# Fitting a nanobody to a bacterial tetratricopeptide repeat protein

One step from the end of this target's chain sits a tyrosine, on a short loop after the last helix, offering both an aromatic ring and polar groups. It belongs to a bacterial tetratricopeptide repeat protein, the target here for a nanobody. Every structure and every effect on binding below is a computed judgement from a modelled interface, not a measurement.

Target sequence: MKIWIMIALVFGFSLTSHAYTNTQPVPRDQAMTYIIKYSGSTTNAGKEKVLNQFDTLIRQHPDDIALRQLYSDLLIVDTRYDKAITQLNIINQDTQVPSLKLMECMLTERIKLPHNICYRDVISLFEKNNLKDFNYLLALHLGESPDFELHKKNWLETHTLSDEQKKVIALNPRALVNTYYP

Starting nanobody: QVQLVESGGGSVQAGGSLRLSCAASGSTSSIWIMGWFRQAPGKEREGVAALFLGDGTSYYADSVKGRFTVSLDNAKNTVYLQMNSLKPEDTALYYCAALPAYFVLRSSGRQLAYWGQGTQVTVSA

Numbering runs sequentially along each chain rather than following an antibody scheme. Mutations are always in the nanobody, and each round was built on the running best and compared with it.

## CDR3 and the target's helices

Round 1 made A101R+R106L in CDR3. Ala101 had no steady partner, and Arg106 only grazed target Tyr180. The pair was predicted to improve binding and became the running best. In a shifted pose, Arg101 formed a salt bridge with target Asp73 and lay against target Phe13, while Leu106 met target Phe134. Charge pairing and hydrophobic burial could both have contributed.

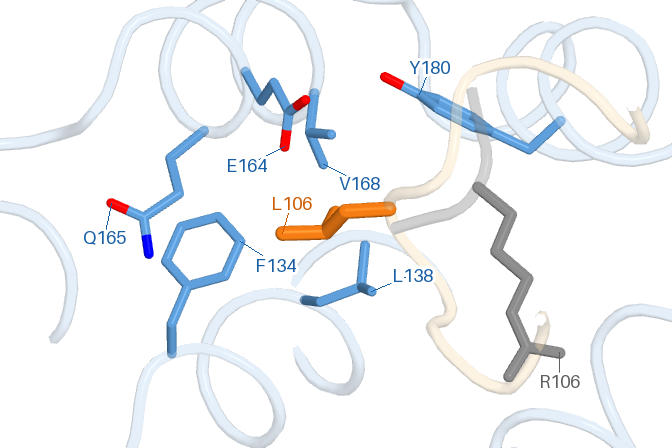
R106L near target Phe134, Leu138 and Tyr180, with the old side chain gray, the new one orange and target residues blue. Only one of the repeated predictions is pictured each time, with dashes for its possible hydrogen bonds; the text counts only contacts that most of the models share.

Round 2 tried I33L+Y59R. Ile33 in CDR1 had no lasting contact, while Tyr59 in CDR2 rested on target Thr33 and Ile36. This was predicted to be strongly deleterious. No reliable pose emerged, leaving the cause unclear.

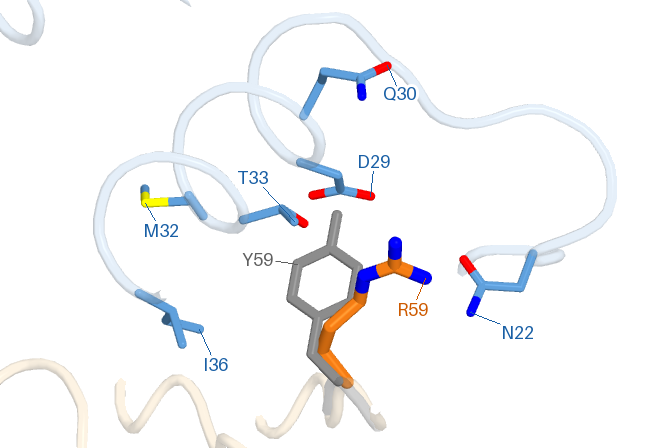
Y59R beside target Met32, Thr33 and Ile36.

In round 3, S29L+R101A+L105I changed a contact-free CDR1 serine, the arginine paired with target Asp73, and a leucine lying against target Leu102, Asn135 and Leu138. The set was expected to hurt. Leu29 and Ala101 found no partners, and Ile105 merely brushed target Tyr180. Losing either the salt bridge or the leucine's packing could explain it.

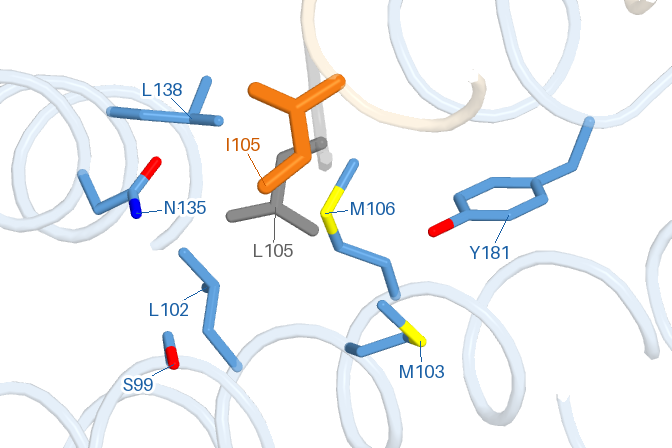
L105I among target Leu102, Asn135 and Leu138.

## CDR1, CDR2 and the helix carrying target Met32

Round 4 combined S29N+D55T+Y59F. Ser29 was free, Asp55 paired with target Arg28, and Tyr59 covered target Thr33 and Ile36. The combination was predicted to impair binding. Phe59 kept the tyrosine's partners and Asn29 stayed free, but Thr55 could only lean on target Arg28. The missing charge pair is one suspect, though the pose also moved.

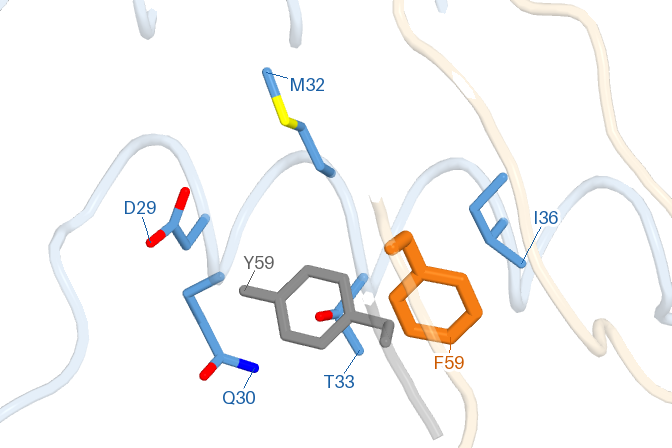
Y59F next to target Thr33 and Ile36.

Round 5, W32V+Y59Q+F103M, replaced three aromatics. Trp32 had touched target Phe13, Met32, Ile35 and Leu70, Tyr59 its usual helix, and Phe103 target Val10 and Phe11. The predicted effect was severely deleterious, and the complex could not be modelled with confidence. Perhaps too much broad hydrophobic surface went at once.

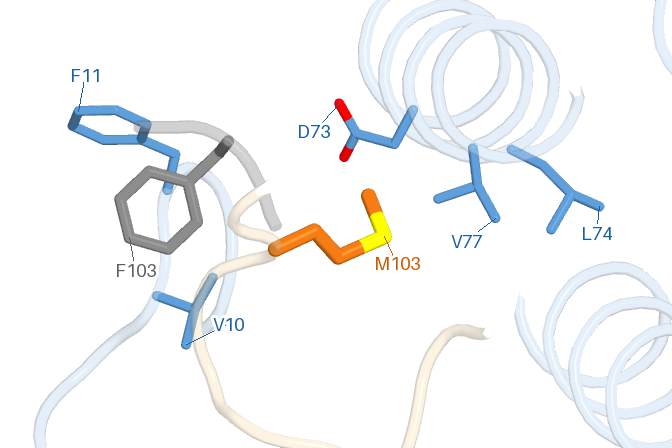
F103M near target Val10 and Phe11.

Round 6 brought D55T+Y59R+Y102K, altering the partner of target Arg28, the ring on target Thr33 and Ile36, and a CDR3 tyrosine that skimmed target Asp73. Binding was predicted to suffer. The nanobody docked differently, with Arg59 hydrogen-bonded to target Gln30 and neither Thr55 nor Lys102 engaged. An acid nearby evidently did not guarantee lysine a salt bridge.

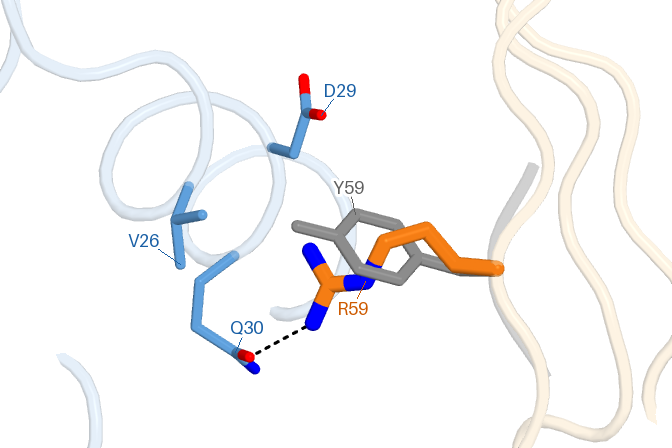
Y59R with target Asp29 and Gln30.

Round 7 stayed in CDR2 with L53W+Y59L. Leu53 had no steady contact, and Tyr59 still sat on target Thr33 and Ile36. These were expected to hurt badly. Without a trustworthy pose, the added bulk and the lost ring could not be told apart as causes.

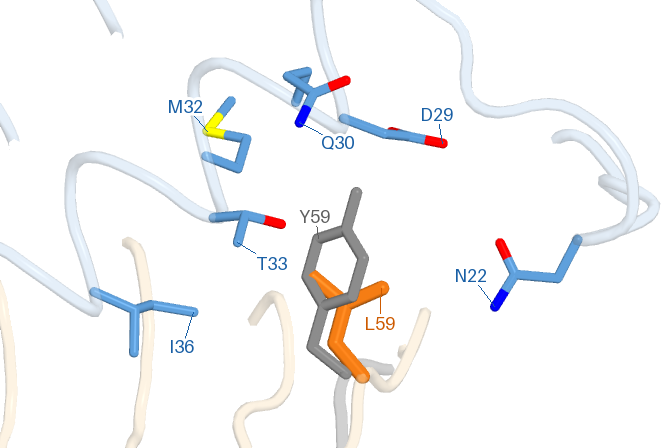
Y59L alongside target Met32, Thr33 and Ile36.

In round 8, T28V+I33P changed two CDR1 residues without firm target contacts. The pair was predicted to be deleterious. Val28 remained free, Pro33 just reached target Ile36, and Tyr59 lost target Thr33 as the pose shifted. Proline restricts the backbone, so it may have reshaped the loop.

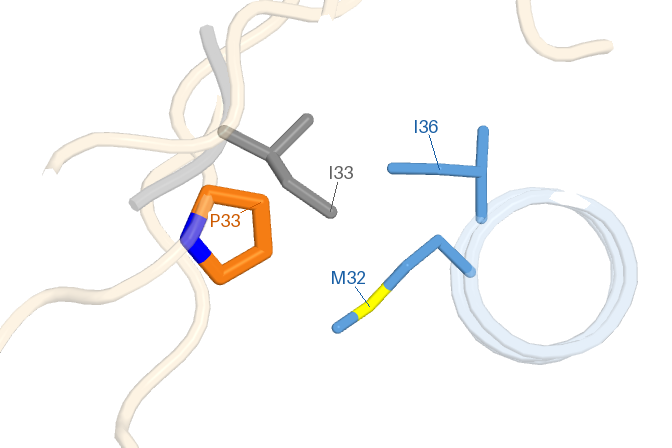
I33P near target Met32 and Ile36.

## CDR3 and the target's C-terminal tail

Round 9 introduced S58T+L105P+G109A. Ser58 and Gly109 had no steady partners, while Leu105 lay against target Leu102, Asn135 and Leu138. This set was predicted to be beneficial and became the running best. Pro105 kept target Leu102 and added a backbone hydrogen bond to target Tyr181. Ala109 lightly touched target Tyr81 and its neighbours, Thr58 stayed free, and Phe103 gained target Gln69 and Ser72. Proline and alanine may have stiffened CDR3 in a useful shape.

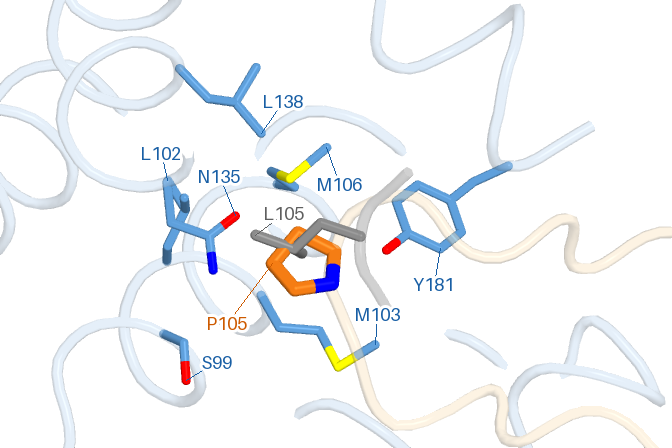
L105P among target Leu102, Asn135 and Tyr181.

Round 10 made F52V+V104G+S108G. Phe52 rested on target Met32, Val104 grazed target Met103 and Tyr181, and Ser108 was unengaged. The trio was expected to help and was carried forward as the running best. Val52 still met target Met32, now joined by Ile33 and Tyr59. Gly104 formed a backbone hydrogen bond to target Tyr181, Gly108 brushed the tail, and Ala109 bonded backbone to backbone with target Tyr180. Removing side chains plausibly let the two main chains approach.

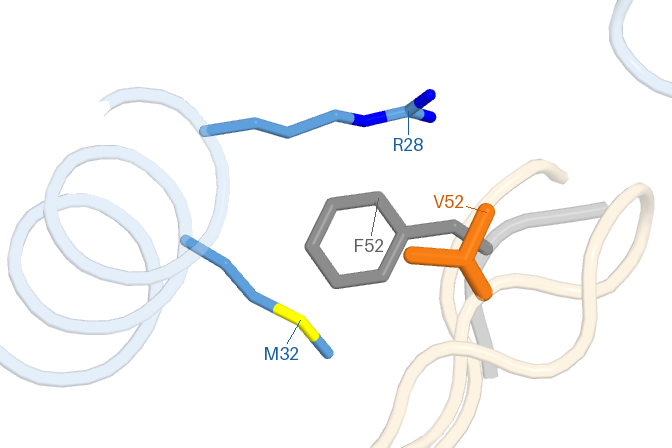
F52V beside target Arg28 and Met32.

Round 11 tested G54A+G104D+P105S. Gly54 was free, Gly104 and Pro105 both bonded to target Tyr181, and the proline also met target Ser99, Leu102 and Asn135. Binding was predicted to be greatly impaired. Both hydrogen bonds vanished: Asp104 had no partner, Ser105 only skimmed target Tyr180, and Ala54 grazed target Ser17. Polar side chains may suit this close fit poorly.

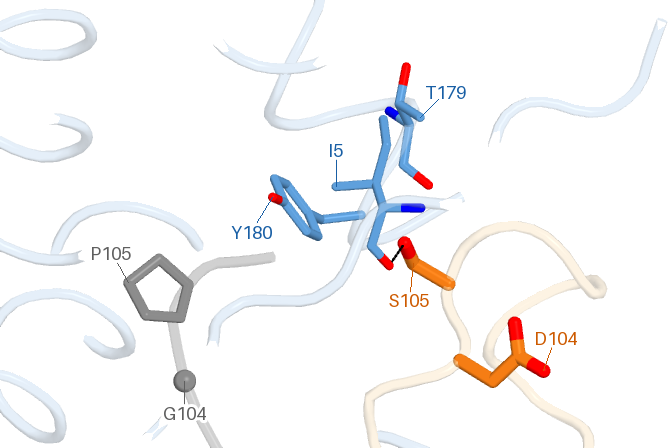
P105S and G104D with target Thr179 and Tyr180.

Round 12 was R101G+F103R+P105A. Arg101 by now only brushed target Gln69, Leu70 and Asp73. Phe103 nestled among target Gln69, Ser72, Asp73, Leu88, Leu100 and Met103, and Pro105 held target Leu102 and Tyr181. The prediction was strongly deleterious. Ala105 preserved those two contacts, but Gly101 and Arg103 touched nothing steadily, and Gly104 and Ala109 lost their bonds to the tail. Swapping a well-packed ring for a charge was a likely contributor.

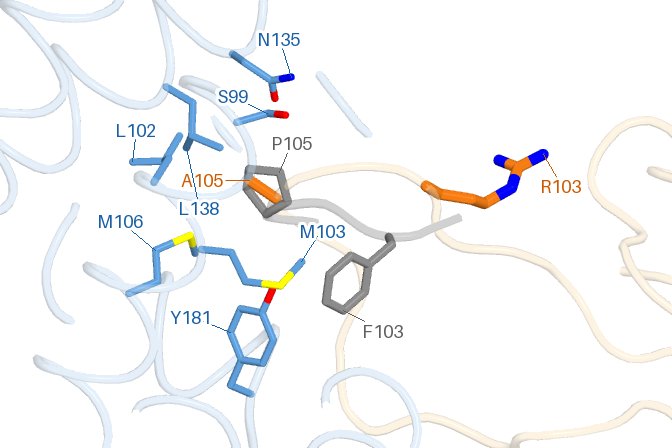
P105A and F103R near target Leu102, Met103 and Tyr181.

In round 13, T28F+D55S+G104Y replaced a free threonine, an aspartate now barely reaching target Arg28, and the glycine bonded to target Tyr181. They were expected to hurt considerably. Phe28 and Ser55 found no partners, while Tyr104 lost the hydrogen bond and only grazed target Met103 and Tyr181. Valine and aspartate had also lacked that bond, suggesting little room for a side chain.

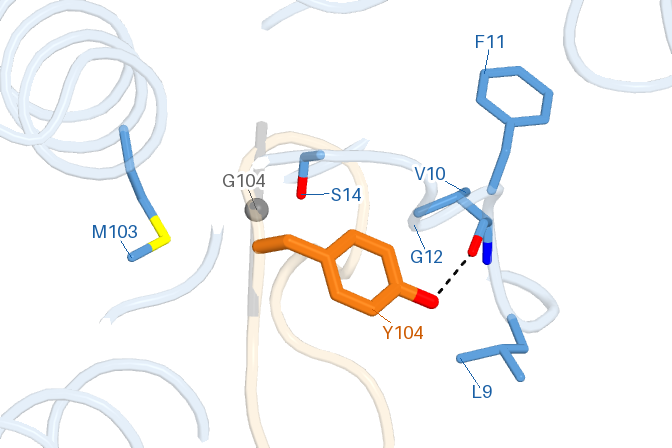
G104Y with target Val10, Phe11 and Met103.

Round 14 applied I31T+F103S+L106K. Ile31 was free, Phe103 filled its pocket, and Leu106 now lay on target Leu138, Val168 and Tyr180. A large loss of binding was predicted. Thr31 stayed free, Ser103 made just a backbone hydrogen bond to target Ser99, and Lys106 scarcely touched target Tyr180. Both bonds to target Tyr181 disappeared too. Hydrophobic anchors at 103 and 106 probably help position the loop between them.

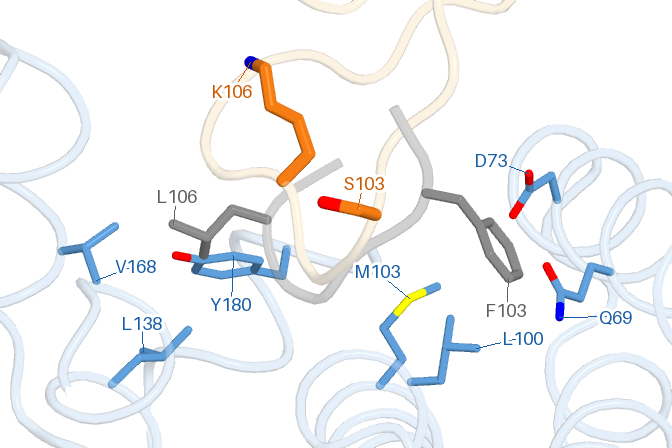
F103S and L106K near target Leu100, Met103, Leu138 and Val168.

Round 15 tried I33P+L53I+G108K. Ile33 touched target Met32, Leu53 had no partner, and Gly108 skimmed target Ile76, Tyr180 and Tyr181. The set was predicted to impair binding sharply. Pro33 kept target Met32, Ile53 remained free, and Lys108 lay along target Tyr180. The damage showed elsewhere: Trp32 left target Ile35 and Leu70, and Tyr59 left target Ile36, perhaps because the loops had changed shape.

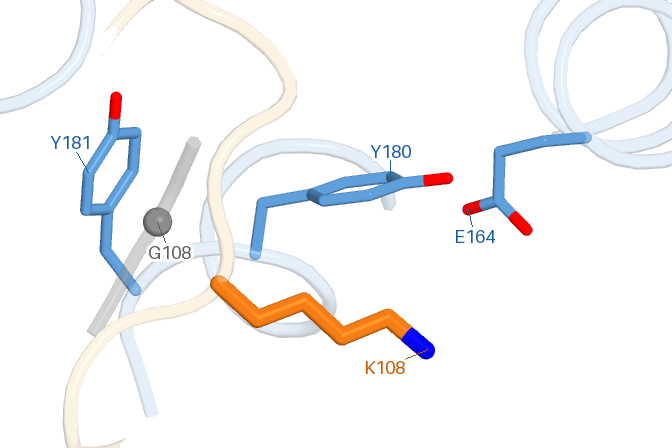
G108K beside target Glu164, Tyr180 and Tyr181.

## Packing around the central helices

Round 16 combined V52R+Y59S+L112M. Val52 touched target Met32, Tyr59 covered target Met32, Thr33 and Ile36, and Leu112 sat among target Tyr38, Ser39, Leu74 and Val77. The result was predicted to be neutral, so the running best stood. Met112 kept the leucine's partners, Ser59 hydrogen-bonded to target Thr33, and Arg52 added a salt bridge to target Asp29 while retaining target Met32. These polar gains may have offset the lost ring and Gly104's lost bond.

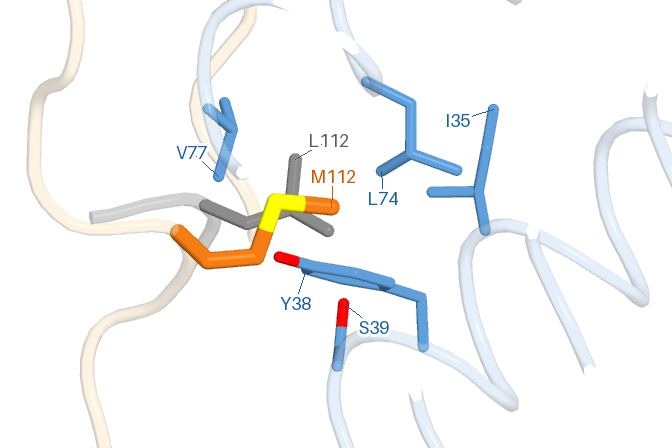
L112M among target Tyr38, Ser39, Leu74 and Val77.

Round 17 made W32F+L53I+P105V. Trp32 rested on target Ile35 and Leu70, Leu53 was free, and Pro105 lay by target Leu102, bonded to target Tyr181. This was expected to hurt substantially. Val105 kept that bond and packed well, but Phe32 and Ile53 had no steady contact, and Phe103 slipped from target Gln69, Ser72 and Leu88. The smaller ring at 32 may have fallen short, or valine may have displaced CDR3.

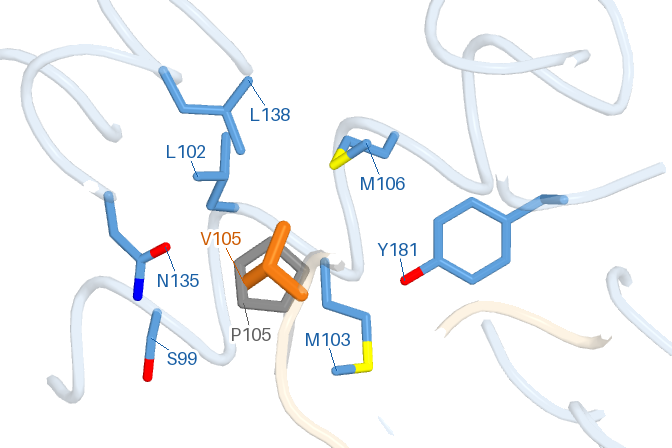
P105V among target Leu102, Met106, Leu138 and Tyr181.

Round 18 paired T57S+Y102L. Thr57 lightly touched target Asp29 and Met32, and Tyr102 grazed target Asp73. The pair was predicted to be deleterious. Leu102 settled against target Asp73 and Ser57 brushed target Arg28, but Val52, Tyr59 and Phe103 each lost a partner. The local contacts do not explain that shift.

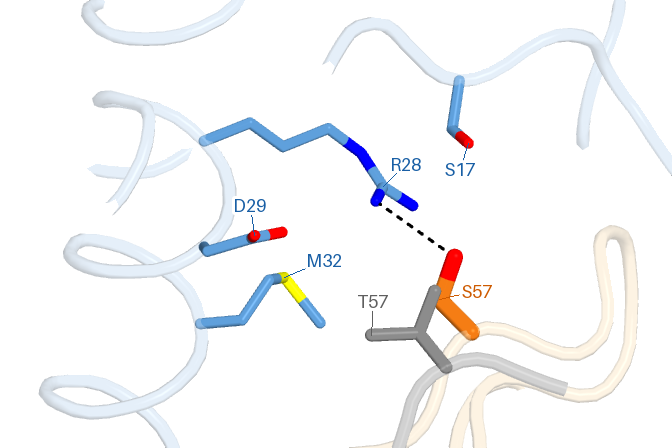
T57S near target Arg28, Asp29 and Met32.

## What the target asks of a binder

The best design overall came from round 10 and carried F52V+S58T+A101R+V104G+L105P+R106L+S108G+G109A. Its interface was confidently modelled, and it was predicted to bind far better than the start.

Final nanobody: QVQLVESGGGSVQAGGSLRLSCAASGSTSSIWIMGWFRQAPGKEREGVAALVLGDGTTYYADSVKGRFTVSLDNAKNTVYLQMNSLKPEDTALYYCAALPRYFGPLSGARQLAYWGQGTQVTVSA

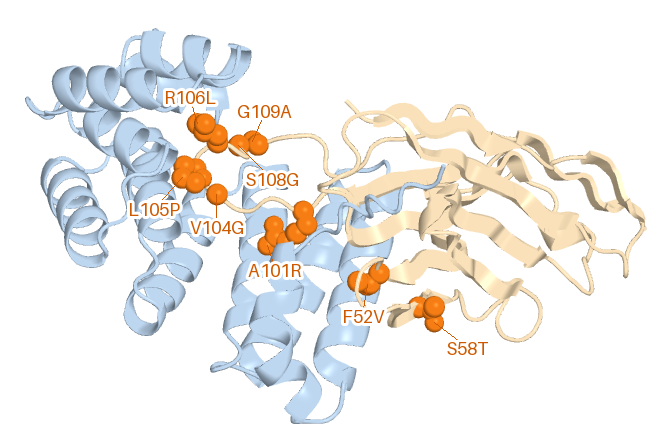
The final complex, with the target pale blue, the nanobody pale orange and side chains that differ from the start as orange spheres.

Mutations always came in groups, so single-position preferences remain inferences. In CDR3, the predictions favor an aromatic at 103 against target Leu88, Leu100 and Met103, and hydrophobes at 106 and 112, facing target Leu138 and Val168, and target Tyr38 and Val77, respectively. They favor a compact loop of Gly104, Pro105, Gly108 and Ala109, which permits backbone hydrogen bonds to target Tyr180 and Tyr181. A positive charge suits target Asp73, supplied in the final model by Arg110.

Along the helix carrying target Met32, Ile35 and Ile36, the models favor nonpolar cover from Trp32, Ile33, framework Phe37, Ala50, Val52 and Tyr59. Serine at 59 was tolerated alongside Arg52 and Met112. The predictions argue against polar replacements at 103 and 106, side chains at 104, proline at 33 and smaller residues at 32.